# Side-chain replacements in a minibinder against a viral tail protein

The binder covers a surface of β-strands, with neighboring helical and loop segments, on a tail protein from a viral metagenome. This surface mixes aromatic and aliphatic side chains with charged ones, most of them acidic. The binder has 68 residues and meets it with two helices. All structures and outcomes here are computed rather than measured, with binding predicted from how a model scores the interface.

Target sequence: MADCIVSQITQNLKDRLESLSTYGGTPTVELSRLFLNINDRYPYIEIIGPAVEVETQTHQVTDSKLEYMIKYYINVNDENETENGEITYLTRNVAADIIKHIMNDVSRGNLAQNTKATEYGCDFEIVGEDVEFFVYVVIEIQALIEATDPYLIG

Starting binder sequence: SEEEKKFMEELKEVQEEIKEIKEEAEKEMAKAKSSEEKRRVKMRYFREIEPKVDPIMRKYIRLKRKKS

Here is the predicted structure of the unmutated complex.
């Protein structure tokens, strides 16, 4: 059975990010983080989403905005990522690399109308007695989907 | 250690500062009337958050490296 359009777009993003070149090689990319400890999984990317917002709907077509957050987890134990340089510089370059890589195909293999990067930055989360740092990029994809059949392009 | 406990307290303070910045950005985004205005709001608040995260990350790296 074929996947719905939203699932196909999501898989396209995952496949695209799995070919990203990083200092540590090609990243492990997961749609849902299953592990509390990711030390063995660097370079590691988590895709959060999509959050789906219907912008307009006719009886034939739903115009949907799919919002994803791409989290690149910074390996603080890796000398290549934490050399005595500016951490800010690393953050900006990682975000730029992710954006450039995704934006090479704005149509998501002709599944979508557009792809935009709308925000990027860095942040951290406290996990128990530890802290994880990450670079994030927010991606917005516009998809036209048949109003009565989410398996069909509208 | 005592140093690690103090760092975690600092981390929580920075987290609250960042939360306030994000909440202000959301309020300004709601008032923004154009795509250009929205972009300027995002860039201003990104520039406010980055310098708070960078020093915390540097301190954390130093704390994790005891000897080499």

In the starting model, L11, V14 and Q15 of binder helix 1 gather around target F124, and binder K22 pairs with target D123. Along helix 2, binder V53, I56, M57 and Y60 meet target F133, and binder E50 pairs with target R92. Each candidate is made from, and compared with, the baseline, meaning the best design up to that point.

## 1. I49V

Replacing I49 in binder helix 2 with valine leaves predicted affinity about the same. The isoleucine only grazes target C122, so shortening it may remove little of value. The candidate cannot be placed on the target with confidence, however, and the valine's contacts are unknown. The starting design remains the baseline.

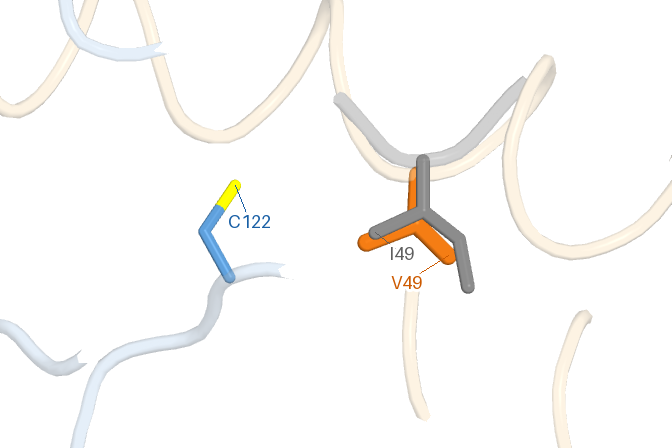
Binder I49V beside target C122, with the old side chain in gray, the new one in orange and the target in blue. Only one of the repeated predictions is pictured each time, with dashes for its possible hydrogen bonds; the discussion ignores those that don't recur across predictions.

## 2. I56L

The I56L candidate, altered in helix 2, comes out ahead in the prediction. Isoleucine rests against target F133, whereas leucine reaches both F133 and F124. The side chains are equal in size but branch at different carbons, so the gain probably reflects a better fit to the aromatic rings. I56L is carried forward.

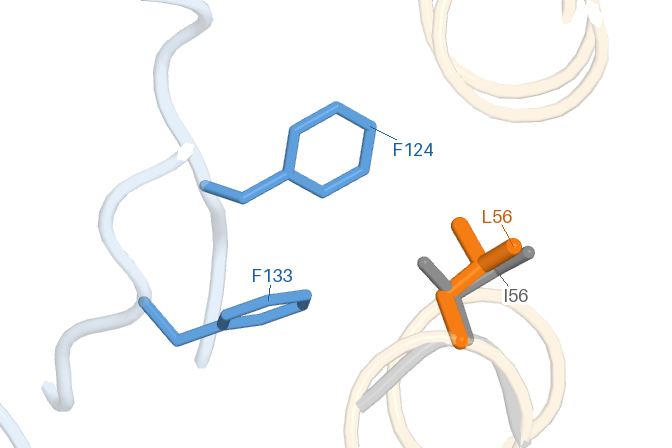
Binder I56L with target F124 and F133.

## 3. V14F

With V14F in helix 1, predicted affinity is lower. Valine lies against target F124, and no reliable bound arrangement emerges for the phenylalanine candidate. A bulky ring may crowd this site, although there are no new contacts from which to judge. V14 is retained.

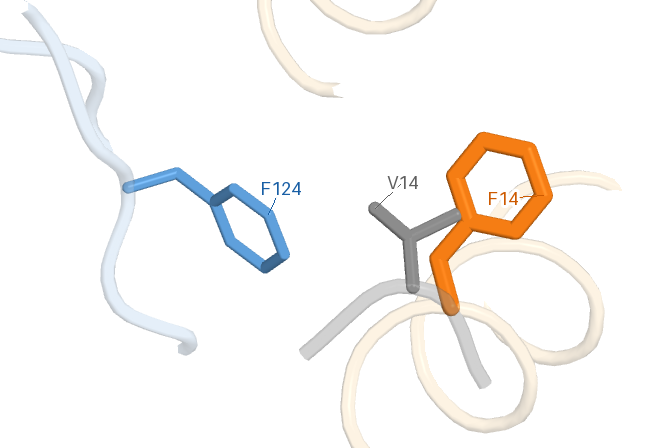
Binder V14F with target F124.

## 4. K12L and V14S

The candidate combining K12L and V14S, both in helix 1, is inferior by the score. In the baseline, binder K12 brushes target I126 and binder V14 contacts target F124. The candidate's placement is too uncertain to assign new contacts. Serine would offer the target ring less nonpolar surface than valine does, but the loss cannot be attributed to either replacement alone. Neither is kept.

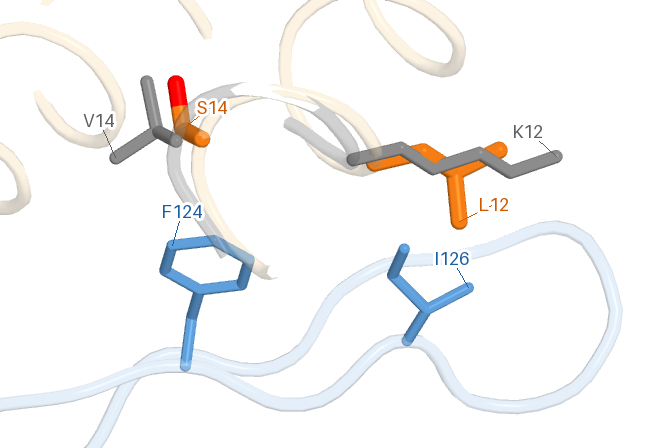
Binder K12L and V14S with target F124 and I126.

## 5. A25K

A25K, in helix 1, is expected to enhance affinity greatly. Alanine has no consistent contact with the target, while the longer, positively charged lysine forms a salt bridge with target E119. The likely benefit is that an idle position now complements an acidic strand, one helical turn from the pairing of binder K22 with target D123. This candidate becomes the baseline.

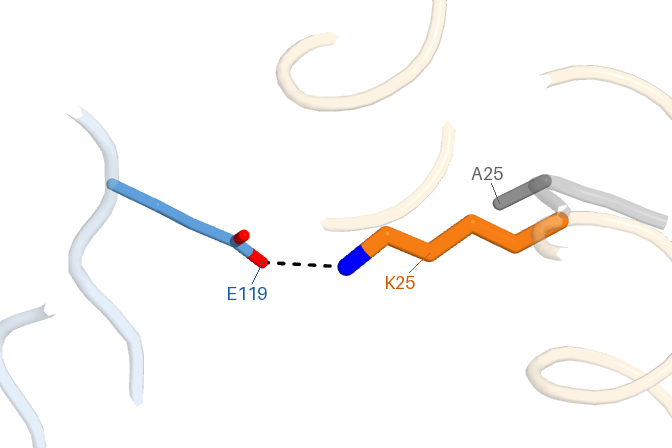
Binder A25K with target E119.

## 6. K25R

At the same position, K25R comes out behind in the prediction. Arginine preserves the salt bridge to target E119, but binder E50 loses its contact with target C122. Positive charge alone therefore seems insufficient: the broader guanidinium group may need a geometry that suits the rest of the interface less well. Lysine stays.

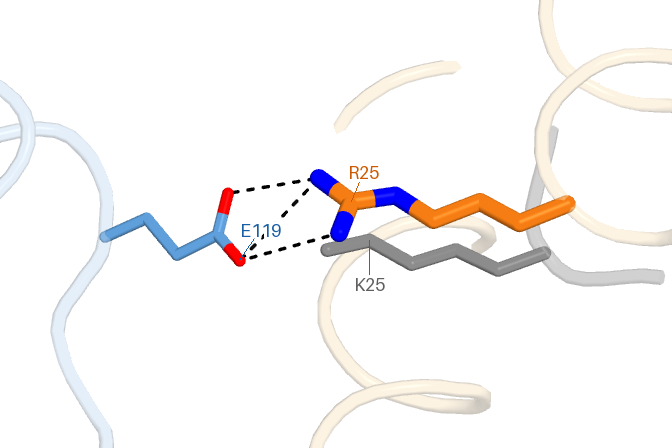
Binder K25R with target E119.

## 7. E50Y

The helix 2 replacement E50Y is expected to reduce affinity. Glutamate forms a salt bridge with target R92 and touches target C122, and tyrosine gives up both to lie against target T88. Binder K42 also loses contact with target E119. Binder D54 gains a hydrogen bond to the backbone of target I87, but now presses against the like-charged target E86. Trading an attractive charge pair for a repulsive one plausibly outweighs the new contacts, and the baseline keeps E50.

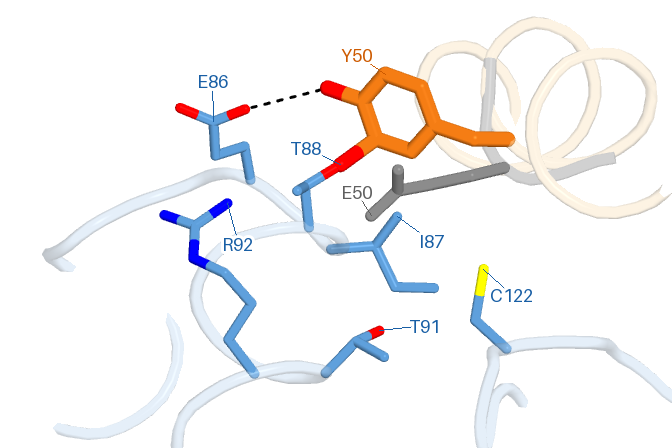
Binder E50Y with target E86, I87, T88, T91, R92 and C122.

## 8. L11M

L11M, in helix 1, is far inferior by the score. Leucine sits among target F124, I126 and V131, and methionine exchanges the I126 contact for one with target F133. Elsewhere, binder M8 meets target V131, binder Y60 hydrogen-bonds to that residue's backbone, and binder K64 pairs with target D130.

These contacts do not explain so large a loss. The flexible methionine may shift how the helix sits, and added contacts evidently need not improve the prediction. L11 is retained.

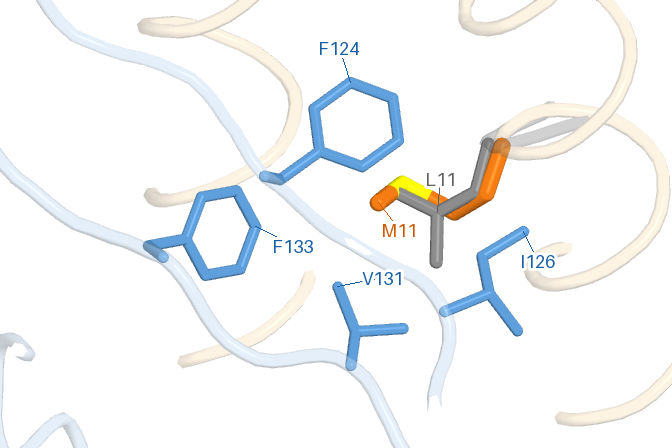
Binder L11M with target F124, I126, V131 and F133.

## 9. V14L

Predicted affinity is much lower with V14L in helix 1. Both valine and leucine contact target F124, so no change of partner accounts for the result. Together with V14F, it suggests that this site accommodates compact, β-branched valine better than larger hydrophobic residues. Size cannot be the whole explanation, since leucine is smaller than phenylalanine and still incurs a large penalty. The baseline is unchanged.

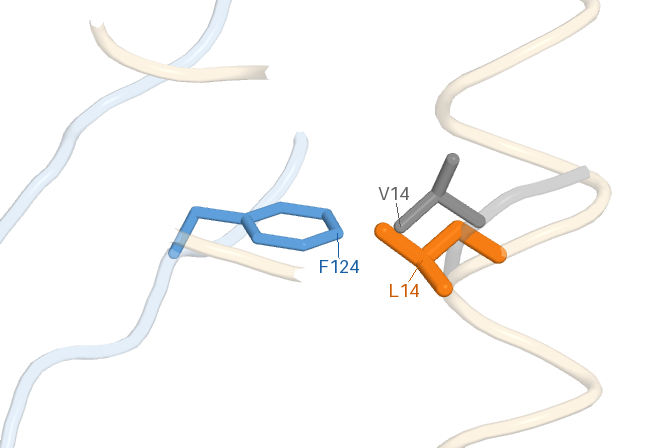
Binder V14L with target F124.

## 10. D54A

The candidate carrying D54A in helix 2 is superior by the score. In the baseline, aspartate makes only glancing contact with target I87, whereas alanine settles against it. Binder R58 gains a salt bridge with target E86, binder F46 reaches target R92, and binder E50 reaches target T88. Removing a carboxylate near a hydrophobic side chain and an acidic loop probably lets the helix lie more comfortably. D54A joins the baseline.

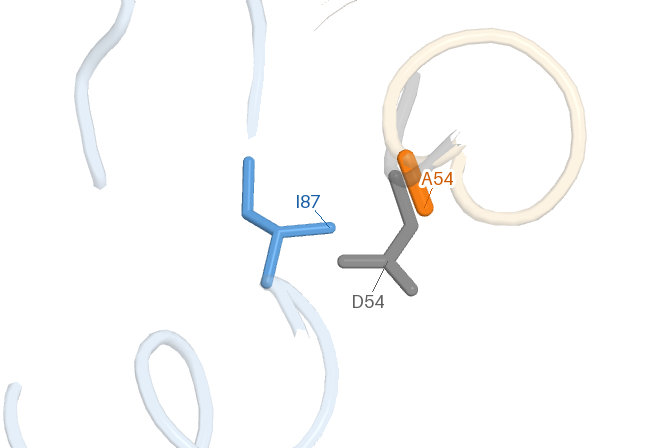
Binder D54A with target I87.

## 11. M29L and M57Q

Together, M29L in helix 1 and M57Q in helix 2 give higher predicted affinity. Binder position 29 has no persistent target contact with either side chain. Binder M57 touches target I74, I87 and F133. Glutamine keeps the I87 and F133 contacts and adds a hydrogen bond to the I87 backbone. Meanwhile, binder K42 loses a hydrogen bond to the backbone of target T118, and binder F46 parts from target R92.

An amide that satisfies a backbone group while preserving packing is a plausible source of the gain, but neither replacement is tested alone. Both are carried forward.

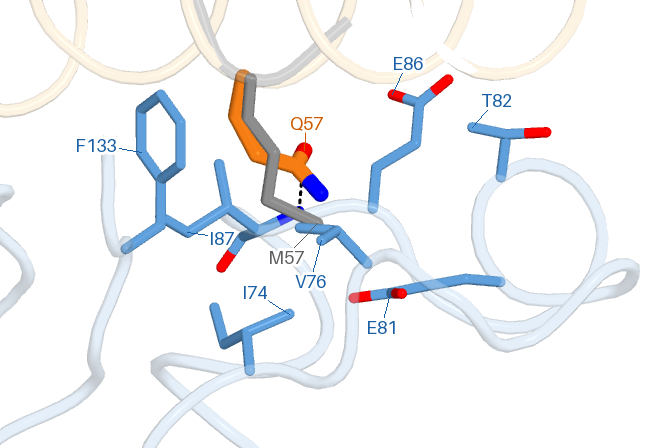
Binder M57Q with target I74, V76, E81, T82, E86, I87 and F133.

## 12. Q15F

Q15F, in helix 1, comes out about level with the baseline in the prediction. Phenylalanine contacts target F124 and I126, as glutamine does, while binder L11 loses its contact with target I126. The ring may simply redistribute packing over surface that is already covered. Q15 is kept.

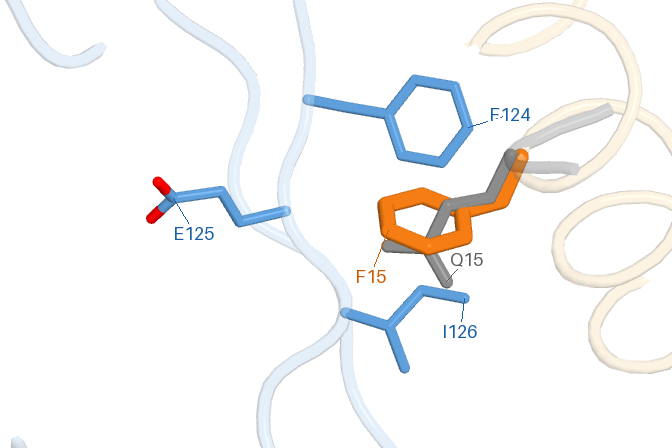
Binder Q15F with target F124, E125 and I126.

## 13. M8R

The helix 1 replacement M8R is expected to make little difference to affinity. Methionine leans on target loop residue E129, whereas arginine hydrogen-bonds to its backbone. Binder Y60 moves its hydrogen bond from target D130 to the backbone of target V131, binder K64 meets target V76, and binder R65 pairs with target E81. Binder L11 and Q15 both lose contact with target I126. The gains and losses appear to cancel, and M8 stays.

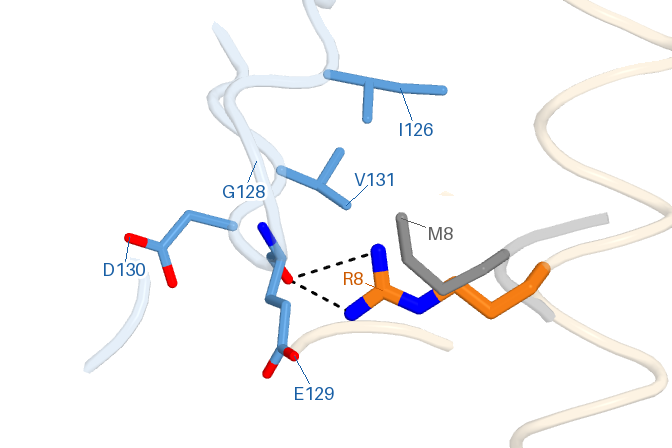
Binder M8R with target I126, G128, E129, D130 and V131.

## 14. L11A

By the score, L11A in helix 1 is comparable to the baseline. Alanine only skims target F124, I126 and V131, against which leucine sits closely. Neighboring residues may compensate, as binder F7 and M8 now meet target V131 and binder I18 meets target F124. Given this tolerance, the poor L11M result more likely reflects awkward accommodation of methionine than a strict need for leucine. L11A is not adopted.

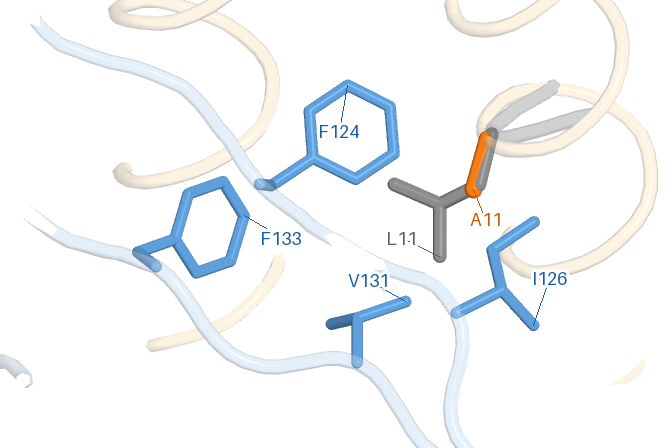
Binder L11A with target F124, I126, V131 and F133.

## 15. K22F

With K22F in helix 1, the candidate falls behind in the prediction. The lysine's salt bridge to target D123 disappears, and phenylalanine makes only marginal contact with target D123 and Y136. Binder I18 and Q57 gain contacts with target F124 and E86, respectively, and binder K42 hydrogen-bonds to the backbone of target T118. These additions apparently fail to make up for the charge pair, and K22 is retained.

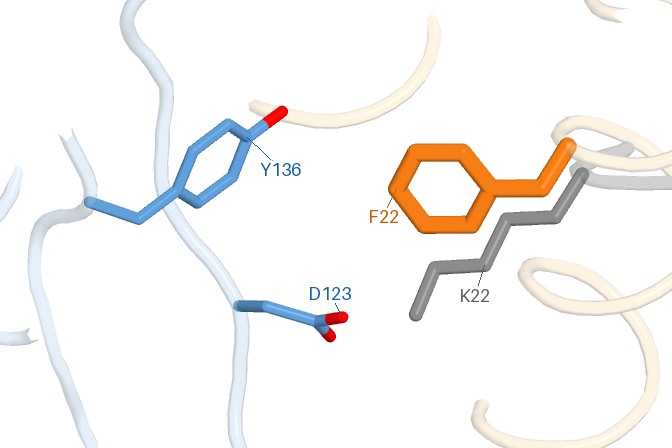
Binder K22F with target D123 and Y136.

## 16. V53L

V53L, in helix 2, lowers predicted affinity. Valine lies over target C122, D123, F124 and F133 at the center of the interface. Leucine keeps the contacts along C122 to F124 but meets target I87 in place of F133. Binder M8 and L11 also lose contact with target E129 and I126, respectively, suggesting that extra bulk at the center disturbs the seating of helix 1. The baseline keeps V53.

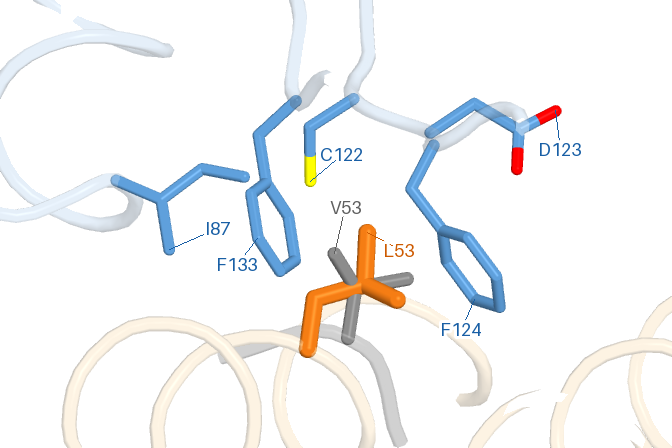
Binder V53L with target I87, C122, D123, F124 and F133.

## Final design

The best design overall is candidate 11, which carries A25K, M29L, D54A, I56L and M57Q. It comes out far ahead of the starting design in the prediction, and its interface is modelled with confidence.

Final binder sequence: SEEEKKFMEELKEVQEEIKEIKEEKEKELAKAKSSEEKRRVKMRYFREIEPKVAPLQRKYIRLKRKKS

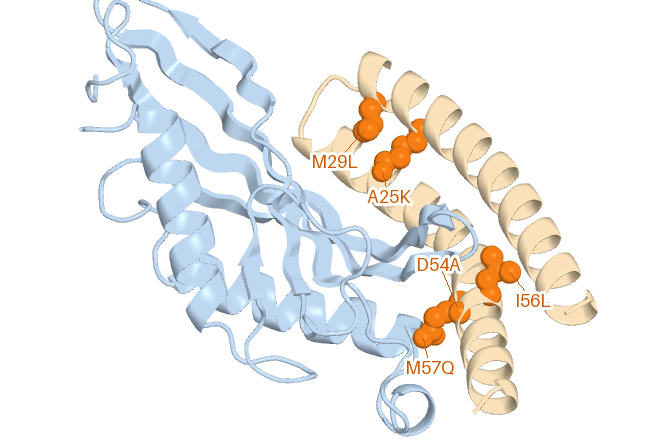
The whole final complex, with the target in pale blue, the binder in pale orange and side chains that differ from the start as orange spheres.

## What the target wants from a binder

The predictions favor a closely fitted hydrophobic center over target F124 and F133, with valine at binder positions 14 and 53 and leucine at 56. Binder F46 extends the modelled interface over target T91, Y120 and G121, and binder Y60 over target V76, V131 and F133, although neither is varied here.

Around this center, they favor complementary charges: binder K22 opposite target D123, binder K25 opposite target E119, and binder E50 opposite target R92. Beside target I87, alanine is preferred to aspartate at binder position 54, and is accompanied by a salt bridge from binder R58 to target E86. Glutamine at binder position 57 adds a hydrogen bond to the target backbone, though its predicted benefit is seen only together with M29L.

The binder changes to avoid, according to the predictions, are larger side chains at 14 and 53, aromatic residues in place of the charges at 22 and 50, arginine at 25, methionine at 11, and the K12L and V14S pair. Arginine at 8, alanine at 11 and phenylalanine at 15 are each tolerated without predicted gain, as is valine at 49, with less structural certainty.